# Shaping an antibody against an ABM domain

The target is an ABM domain-containing protein. Its site combines a helical surface, running from Arg66 to Thr87, with strand residues Arg93, Val95 and Trp97.Target sequence: MSTDNNQIILNIRFKIKPGKKEAFRESLFAMISNFKSEPAFVNAIVSDDLDHSDDLVIYEIWQGTRESWVQHELTKPYRAEYEGALTNLIDDRIVSWLEPVGEWGSTLTNVRQ

Starting antibody Fv: VH: QVQLVQSGAEVKKPGASVKVSCKASGYDITKYNYHWVRQAPGQGLEWIGKIDLAKNETHFNQKFEDRATLTVDRSTSTVYMELSSLRSEDTAVYYCAKEYKFALDYWGQGTTVTVSS VL: DIQMTQSPSSLSASVGDRVTITCRTSGNIFFLLAWYQQKPGKAPKLLIYNAIFLHDAVPSRFSGSGSGTDYTLTISSLQPEDFATYYCQHLNPFSTTFGGGTKVEIK

Co-folded model of the target and the binder:
């Protein structure tokens, strides 16, 4: 019932280079710290993969569409340093663009610093 | 309204230096990045480097790092590219361009530099 | 460094044809790609930024598409003034890379 056609989810798996996980996490978290000031930002969860220790996965929810995200969020200045560092830190990022079809339960809360 | 106007054609001998100017008008230049790109006759586009006026930083294609210098005169809204130790292979049209959203939205008219003995 | 492979290197087409040009990247550039048109003796002109958005005053017959490592420039109905060389480009904060170019000839 509360499905909102104006929400888009990015689910991104980062295949991190051996020995680079902490450096990548620092770069990613520095970028994400700016999301709270964006009107379109809803929520983000960064997770370790329990079966693939060199992977990191982010699930982020934004108001809008894929097209509006690419138009407005992709070129934000605070993303530049993160984007510039990727070649040295990761082997790949696998991106899924998802639309919500339902939501159950409470959201994950609290800053996990 | 946005314009990038470059200095005129240059003919140089091998071993000399050339300094190409790019005057920006129609906007506040201090907030943007400016790139230099060259094109040898019949060839594609080759990036030389950029100057970030907001951060006061330069970055170069490694090929040019030892020979290229990028500067700005903020009072005249003019960016400069200097290339030293010229060779015949440096014969090309040299362009300045303004960065916008990770693209180059405005380009100067180009400056032909010919290096010959 | 991201490598840009542009294809074809040249093509011939008739006025009114649909033309597609592709740009493949060595890594996922996440829509950070631009397309340029260059006519002989002129500076390049920006056509498309962020892979899919038309720059100001660019005719609507031009469009961009793609994601990840595969991007396409399309001219829906080729016009005589579209005879030019087209370049794709990826820019990150430290460097810029151009594709090798695609020469479009009208026949």
């Amino acid at each position: 019932m509360s499905t909102d056609n104006n929400q888009i989810i990015l689910n991104i798996r980062f295949k991190i280079k051996p020995g680079k996980k902490e450096a990548f996490r620092e770069s990613l978290f520095a970028m994400i710290s700016n999301f709270k000031s964006e009107p379109a930002f809803v929520n983000a969860i960064v997770s370790d993969d329990l079966d693939h220790s060199d992977d990191l996965v982010i699930y982020e929810i934004w108001q809008g569409t894929r097209e509006s995200w690419v138009q407005h969020e992709l070129t934000k200045p605070y993303r530049a340093e993160y984007e510039g560092a990727l070649t040295n830190l990761i082997d790949d990022r696998i991106v899924s663009w998802l639309e919500p079809v339902g939501e159950w339960g409470s959201t994950l809360t609290n800053v996990r610093q | 309204q946005v314009q990038l106007v470059q200095s005129g054609a240059e003919v140089k001998k091998p071993g000399a230096s050339v300094k190409v100017s790019c005057k920006a008008s129609g906007y506040d230049i201090t907030k943007y990045n400016y790139h230099w790109v060259r094109q040898a006759p019949g060839q594609g586009l080759e990036w030389i480097g950029k100057i970030d006026l907001a951060k006061n930083e330069t970055h170069f294609n490694q090929k040019f790092e030892d020979r290229a210098t990028l500067t700005v005169d903020r009072s005249t809204s003019t960016v400069y590219m200097e290339l030293s130790s010229l060779r015949s292979e440096d014969t090309a049209v040299y362009y300045c361009a303004k960065e916008y959203k990770f693209a180059l939205d405005y380009w100067g008219q180009g400056t032909t530099v010919t290096v010959s003995s | 460094d991201i490598q840009m492979t542009q294809s074809p290197s040249s093509l011939s087409a008739s006025v009114g044809d649909r033309v597609t040009i592709t740009c493949r990247t060595s890594g996922n550039i996440f829509f950070l790609l631009a397309w340029y048109q260059q006519k002989p003796g002129k500076a390049p002109k920006l056509l498309i930024y962020n892979a899919i958005f038309l720059h100001d005053a660019v005719p609507s017959r031009f469009s961009g598409s793609g994601s990840g490592t595969d991007y396409t420039l399309t001219i829906s109905s080729l016009q005589p003034e579209d005879f030019a060389t087209y370049y794709c480009q990826h820019l990150n904060p430290f460097s810029t890379t151009f594709g090798g170019g695609t020469k479009v000839e009208i026949k």

Numbering runs sequentially along each chain. Antibody residues are marked heavy-chain or light-chain; all others belong to the target. Every structure and outcome here is computed, with no measurement behind it. Each candidate is made from, and compared with, the best design so far.

## The helical surface

Problem. Light-chain Phe53 rests against Glu67, Val70 and Gln71. Is the F53I variant a weaker or stronger partner?

Solution. Stronger, by prediction, and the swap is kept. Isoleucine reaches only Gln71, but light-chain Ile52 now meets Val70 and light-chain Asn50 meets Leu74. The smaller side chain may let its neighbours settle closer.

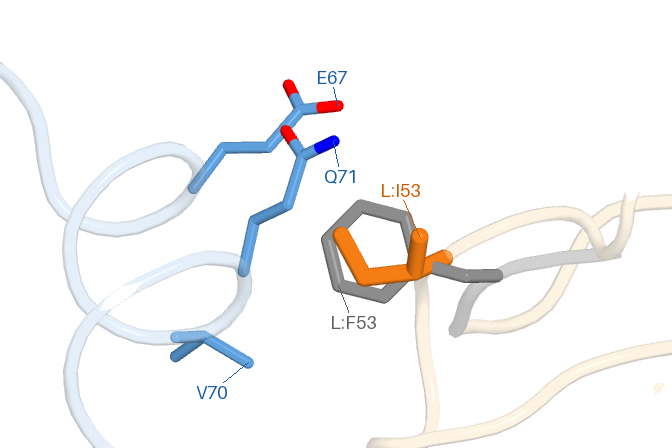
Light-chain F53I beside Glu67, Val70 and Gln71, with the old side chain gray, the new one orange and target residues blue. In every panel, a dashed line is a polar contact in that particular model; a bond that most other predictions lack is treated as absent in the text.

Problem. Light-chain Leu32 touches Leu74 and Glu83, and light-chain Ile53 touches Gln71. What verdict would you give L32D/I53Y?

Solution. Very unfavourable: predicted binding falls sharply, and no reliable complex emerges. Aspartate between a leucine and a glutamate is a plausible culprit, though neither swap is tested alone.

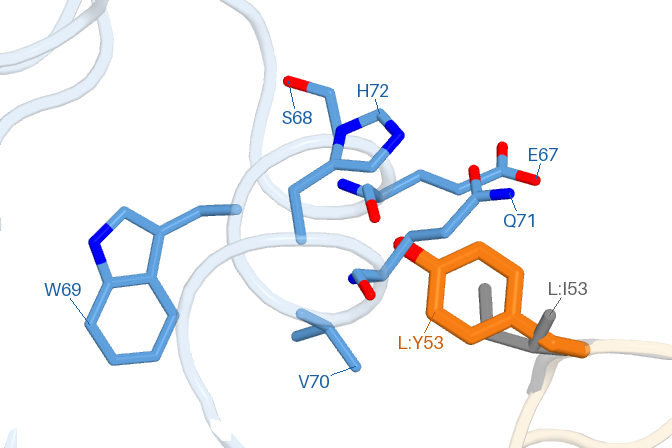
Light-chain I53Y laid onto the earlier pose, near Glu67, Val70 and Gln71.

Problem. Heavy-chain Lys55 forms a salt bridge with Glu81, and heavy-chain Lys101 lies against Thr75. Is K55V/K101R worth synthesizing for tighter binding?

Solution. No, it is predicted to bind worse. Arginine keeps Thr75 and hydrogen-bonds to the Gln71 backbone, but valine finds no lasting partner. The lost charge pair may outweigh the gain.

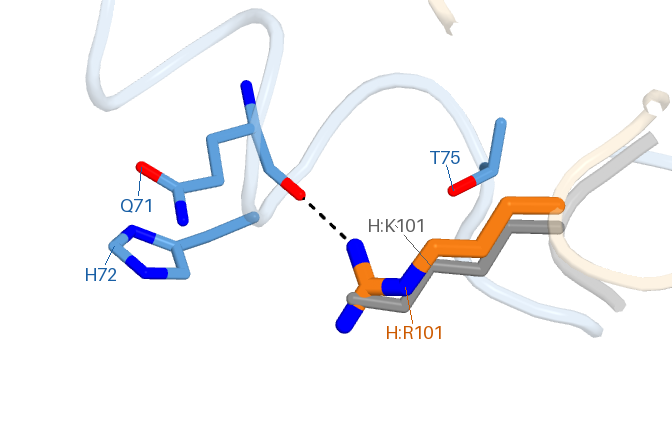
Heavy-chain K101R with Gln71, His72 and Thr75.

## Around Val70 and Trp97

Problem. Heavy-chain Lys101 touches Thr75, while light-chain Phe31 meets Arg66, Val70 and Trp97. What does heavy-chain K101L with light-chain F31Y do to affinity?

Solution. It leaves predicted affinity about the same, and neither swap is kept. Leucine still touches Thr75. Tyrosine loses Arg66, retains Val70 and Trp97, and hydrogen-bonds to the latter. The effects may be small or may cancel.

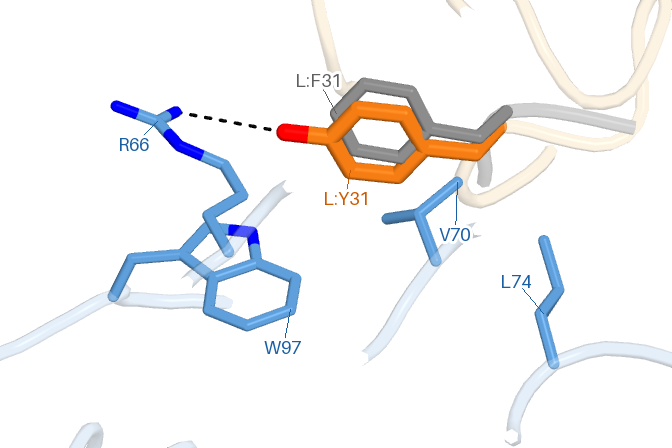
Light-chain F31Y among Arg66, Val70, Leu74 and Trp97.

Problem. Light-chain Phe31 has those same partners, and light-chain Pro93 sits against Ala80 and Gly84. True or false: F31Y/P93G weakens binding.

Solution. False, the modelled binding strengthens, and both swaps stay. Tyrosine again hydrogen-bonds to Trp97. Glycine only grazes Ala80, Glu83 and Gly84, while heavy-chain Phe102 gains Glu83. Removing proline may relax the loop, but the credit belongs to the pair.

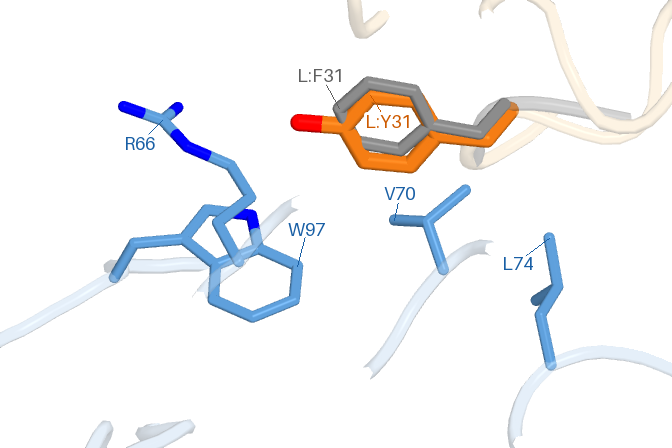
Light-chain F31Y with Arg66, Val70, Leu74 and Trp97.

Problem. Heavy-chain Lys55 pairs with Glu81; light-chain Tyr31 contacts Val70 and hydrogen-bonds to Trp97. Is heavy-chain K55H with light-chain Y31M a weaker or stronger partner?

Solution. Much weaker, the prediction says, with no trustworthy placement. Histidine is shorter than lysine and mostly uncharged, and methionine lacks the ring and hydroxyl. Either loss could matter.

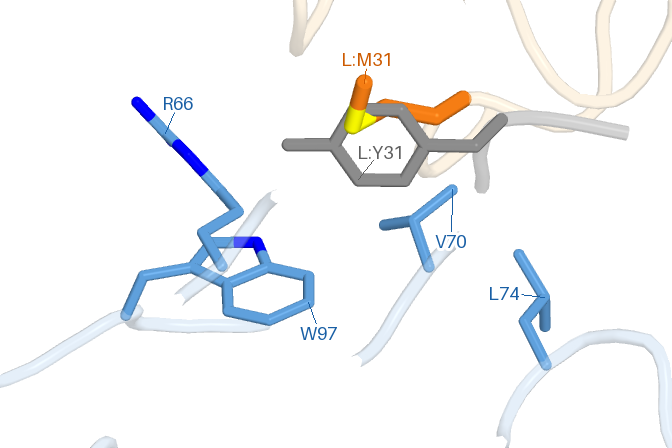
Light-chain Y31M near Arg66, Val70, Leu74 and Trp97.

## The Ala80 to Thr87 stretch and its surroundings

Problem. Light-chain Leu32 contacts Leu74 and Glu83; light-chain Asn92 brushes Glu83, Gly84 and Thr87. What is your verdict on L32M/N92E?

Solution. Strongly unfavourable for computed binding. Methionine keeps leucine's partners, and glutamate skims Glu83 and Thr87. Light-chain Tyr31 gains a hydrogen bond to Arg66 and light-chain Asn50 meets Val70, but the Glu81 salt bridge goes, and heavy-chain Phe102 leaves Ala80 and Glu83. Repulsion from Glu83 may shift the antibody.

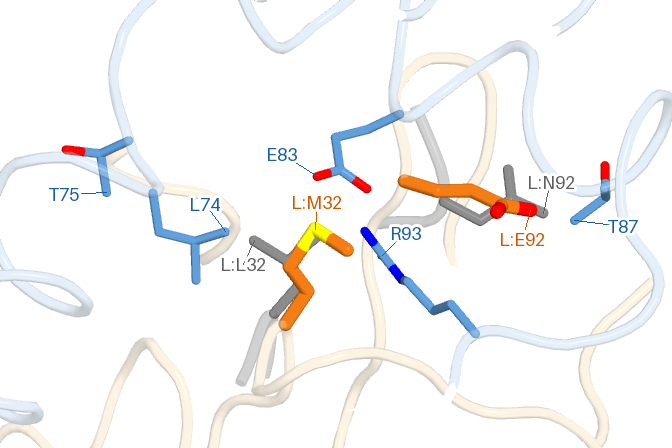
Light-chain L32M/N92E with Leu74, Glu83, Thr87 and Arg93.

Problem. Light-chain Ile53 touches Gln71, and light-chain Gly93 grazes Ala80, Glu83 and Gly84. Is I53F/G93A worth making?

Solution. Likely so: predicted binding improves, and both swaps carry forward. Phenylalanine recovers Glu67 and Val70. Alanine nestles against Ala80 and Glu81, with a backbone-to-backbone hydrogen bond to Ala80. Light-chain Tyr49 bonds to Gln71, and heavy-chain Phe102 trades Glu83 for Arg79.

The neighbouring contacts gained with F53I disappear, and heavy-chain Glu57 approaches the like-charged Glu81. Since removing this phenylalanine helped earlier, either alanine drives the gain or the ring's value depends on context.

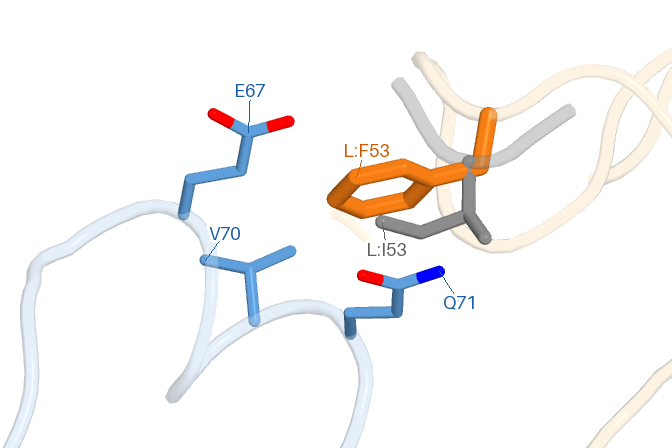
Light-chain I53F against Glu67, Val70 and Gln71.

Problem. Heavy-chain Thr30 has no persistent target contact. What does T30N do to affinity?

Solution. Essentially nothing, as modelled, so threonine stays. Asparagine also finds no partner, probably because this position lies outside the interface.

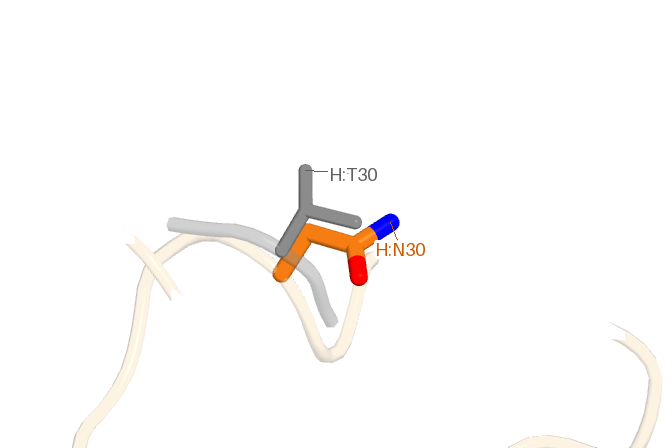
Heavy-chain T30N, with no target residue close enough to draw.

## From the strands to the helical rim

Problem. Light-chain Ile29 only just reaches Arg93. True or false: I29D weakens binding.

Solution. True, predicted binding drops steeply, and the antibody has no dependable placement. So faint a contact hardly explains this. A hydrophobic residue here commonly anchors the loop, which a buried charge could disrupt.

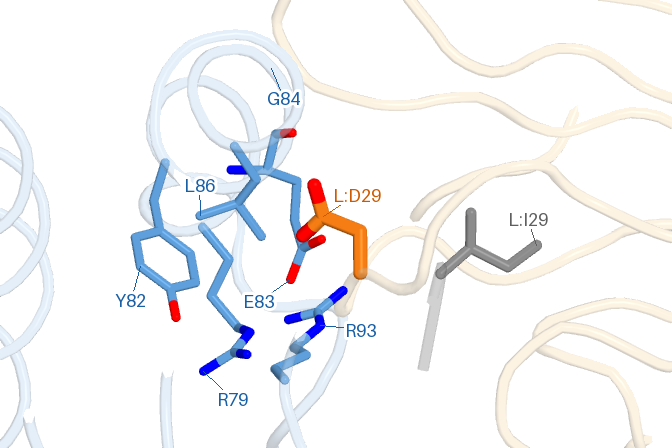
Light-chain I29D laid onto the earlier pose, near Arg79, Glu83 and Arg93.

Problem. Light-chain Tyr31 now lies against Val70, Leu74 and Trp97. Is Y31M alone a weaker or stronger partner?

Solution. Apparently neither, by prediction, and tyrosine stays. Methionine holds only Val70, so a nonpolar contact may suffice. This casts suspicion on heavy-chain K55H in the earlier pairing, although the background has changed.

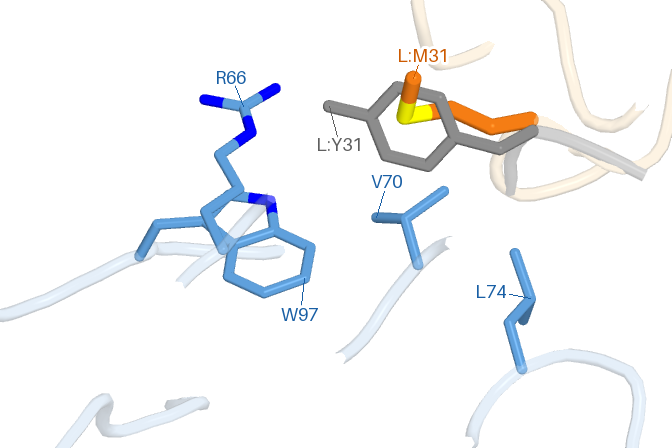
Light-chain Y31M beside Arg66, Val70, Leu74 and Trp97.

Problem. Light-chain Phe53 covers Glu67, Val70 and Gln71; light-chain Asn92 meets Glu83 and Gly84. What verdict does F53R/N92Q earn?

Solution. Very unfavourable: expected binding plunges, and the docking is uncertain. Arginine may suit Val70 poorly, or glutamine may crowd the helix at Gly84.

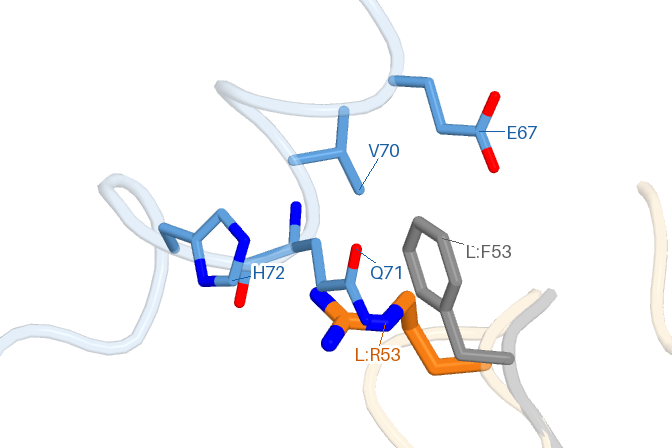
Light-chain F53R laid onto the earlier pose, near Glu67, Val70 and Gln71.

Problem. Heavy-chain Lys101 touches Thr75. Light-chain Asn28 lies against Arg93, hydrogen-bonding through both backbone and side chain. Is heavy-chain K101T with light-chain N28S worth synthesizing?

Solution. No, it is predicted to bind far worse. Threonine keeps Thr75, and serine keeps the backbone bond, but its side chain bonds to the Arg93 side chain instead of that residue's backbone. These modest changes do not readily explain the drop.

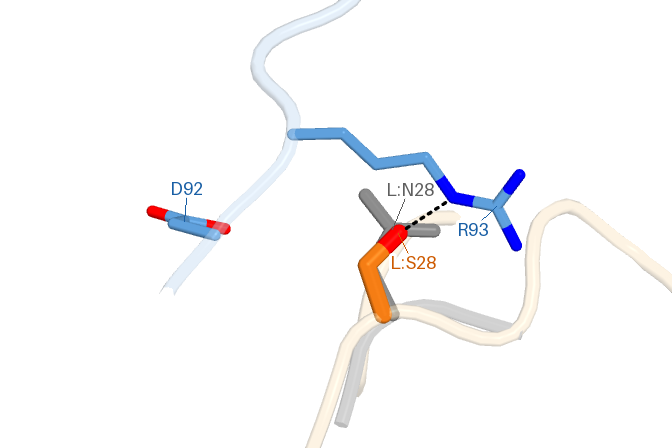
Light-chain N28S with Asp92 and Arg93.

Problem. Light-chain Tyr31 still contacts Val70, Leu74 and Trp97. What does Y31R do to affinity?

Solution. It greatly reduces predicted affinity, leaving no convincing complex. Because methionine is tolerated, the likely trouble is a positive charge on a nonpolar patch near Arg66.

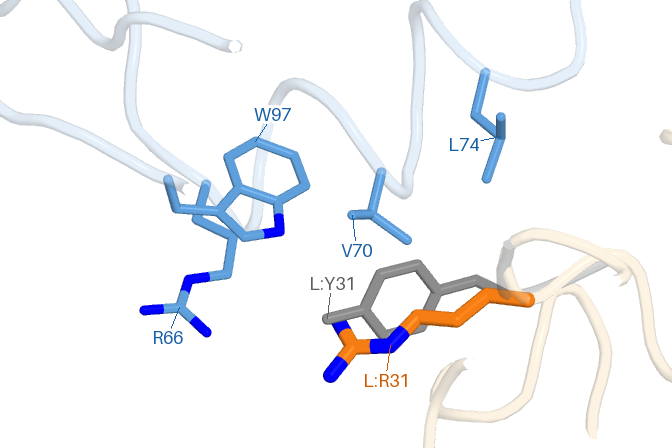
Light-chain Y31R laid onto the earlier pose, near Arg66, Val70, Leu74 and Trp97.

Problem. Heavy-chain Lys101 meets Thr75, and light-chain Phe53 spans Glu67, Val70 and Gln71. True or false: heavy-chain K101N with light-chain F53Y weakens binding.

Solution. True, computed binding declines. Asparagine retains Thr75. Tyrosine keeps Val70 and Gln71 and hydrogen-bonds to the Glu67 backbone, but light-chain Tyr49 loses its bond to Gln71. That trade, or shortening the lysine, may be responsible.

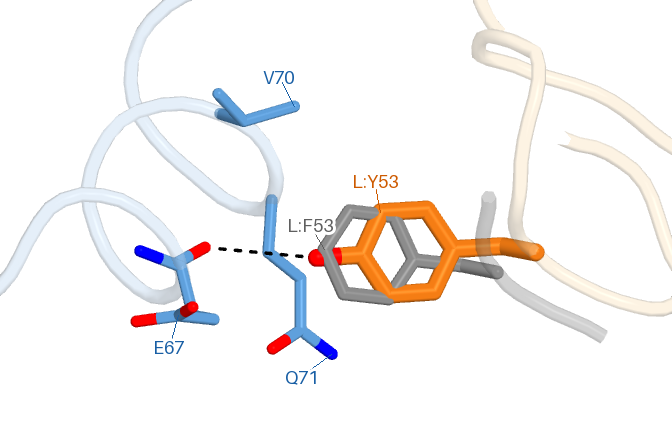
Light-chain F53Y with Glu67, Val70 and Gln71.

Problem. Light-chain Phe30 sits among Trp69, Leu74, Arg93, Val95 and Trp97. Is F30L a weaker or stronger partner?

Solution. Stronger, the prediction indicates, and leucine is kept. It gives up only Trp97, while light-chain Tyr31 gains a hydrogen bond to Arg66. A smaller hydrophobic group may fit this pocket more comfortably.

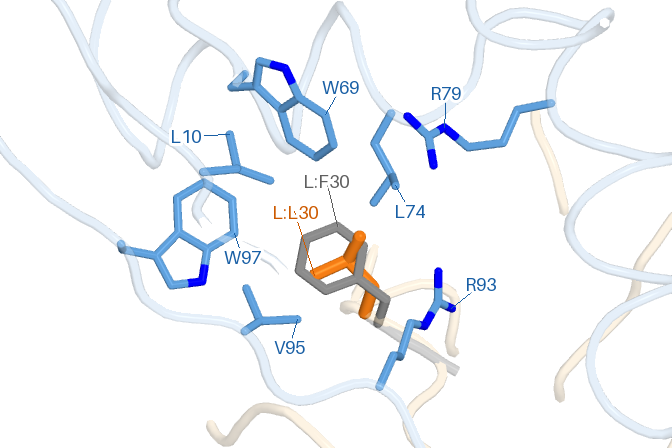
Light-chain F30L among Trp69, Leu74, Arg93, Val95 and Trp97.

## The whole interface

That candidate is the best overall, differing from the start by light-chain F30L/F31Y/P93A. Its interface is modelled with confidence, and its predicted binding is far better than the starting design's.

Final sequence: VH: QVQLVQSGAEVKKPGASVKVSCKASGYDITKYNYHWVRQAPGQGLEWIGKIDLAKNETHFNQKFEDRATLTVDRSTSTVYMELSSLRSEDTAVYYCAKEYKFALDYWGQGTTVTVSS VL: DIQMTQSPSSLSASVGDRVTITCRTSGNILYLLAWYQQKPGKAPKLLIYNAIFLHDAVPSRFSGSGSGTDYTLTISSLQPEDFATYYCQHLNAFSTTFGGGTKVEIK

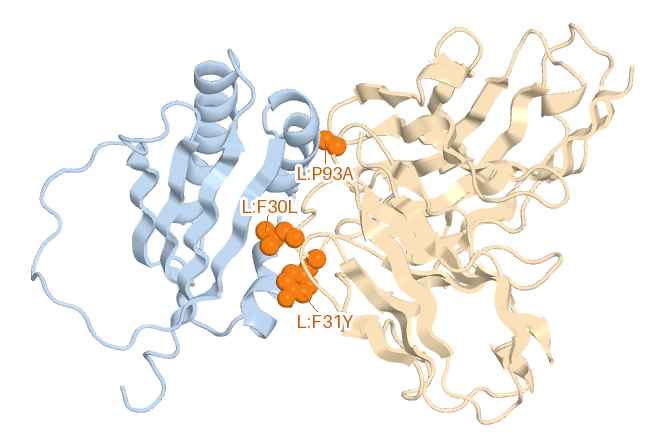
The final complex, with the target pale blue, the antibody pale orange and side chains differing from the start as orange spheres.

The predictions favor nonpolar side chains over the patch formed by Trp69, Val70, Leu74, Val95 and Trp97: leucine at light-chain 30 and 32, tyrosine or methionine at light-chain 31, and phenylalanine or isoleucine at light-chain 53, depending on context. Light-chain 93 does well with a small residue, especially alanine in the final setting, where its backbone bonds to Ala80.

Around that core, they favor keeping light-chain Asn28 at Arg93, light-chain Asn92 at Gly84, heavy-chain Lys55 at Glu81 and a long side chain at heavy-chain 101 beside Thr75, though this evidence comes from paired swaps. The clearest things to avoid are aspartate at light-chain 29 and arginine at light-chain 31. Acidic residues facing Glu83 are also suspect.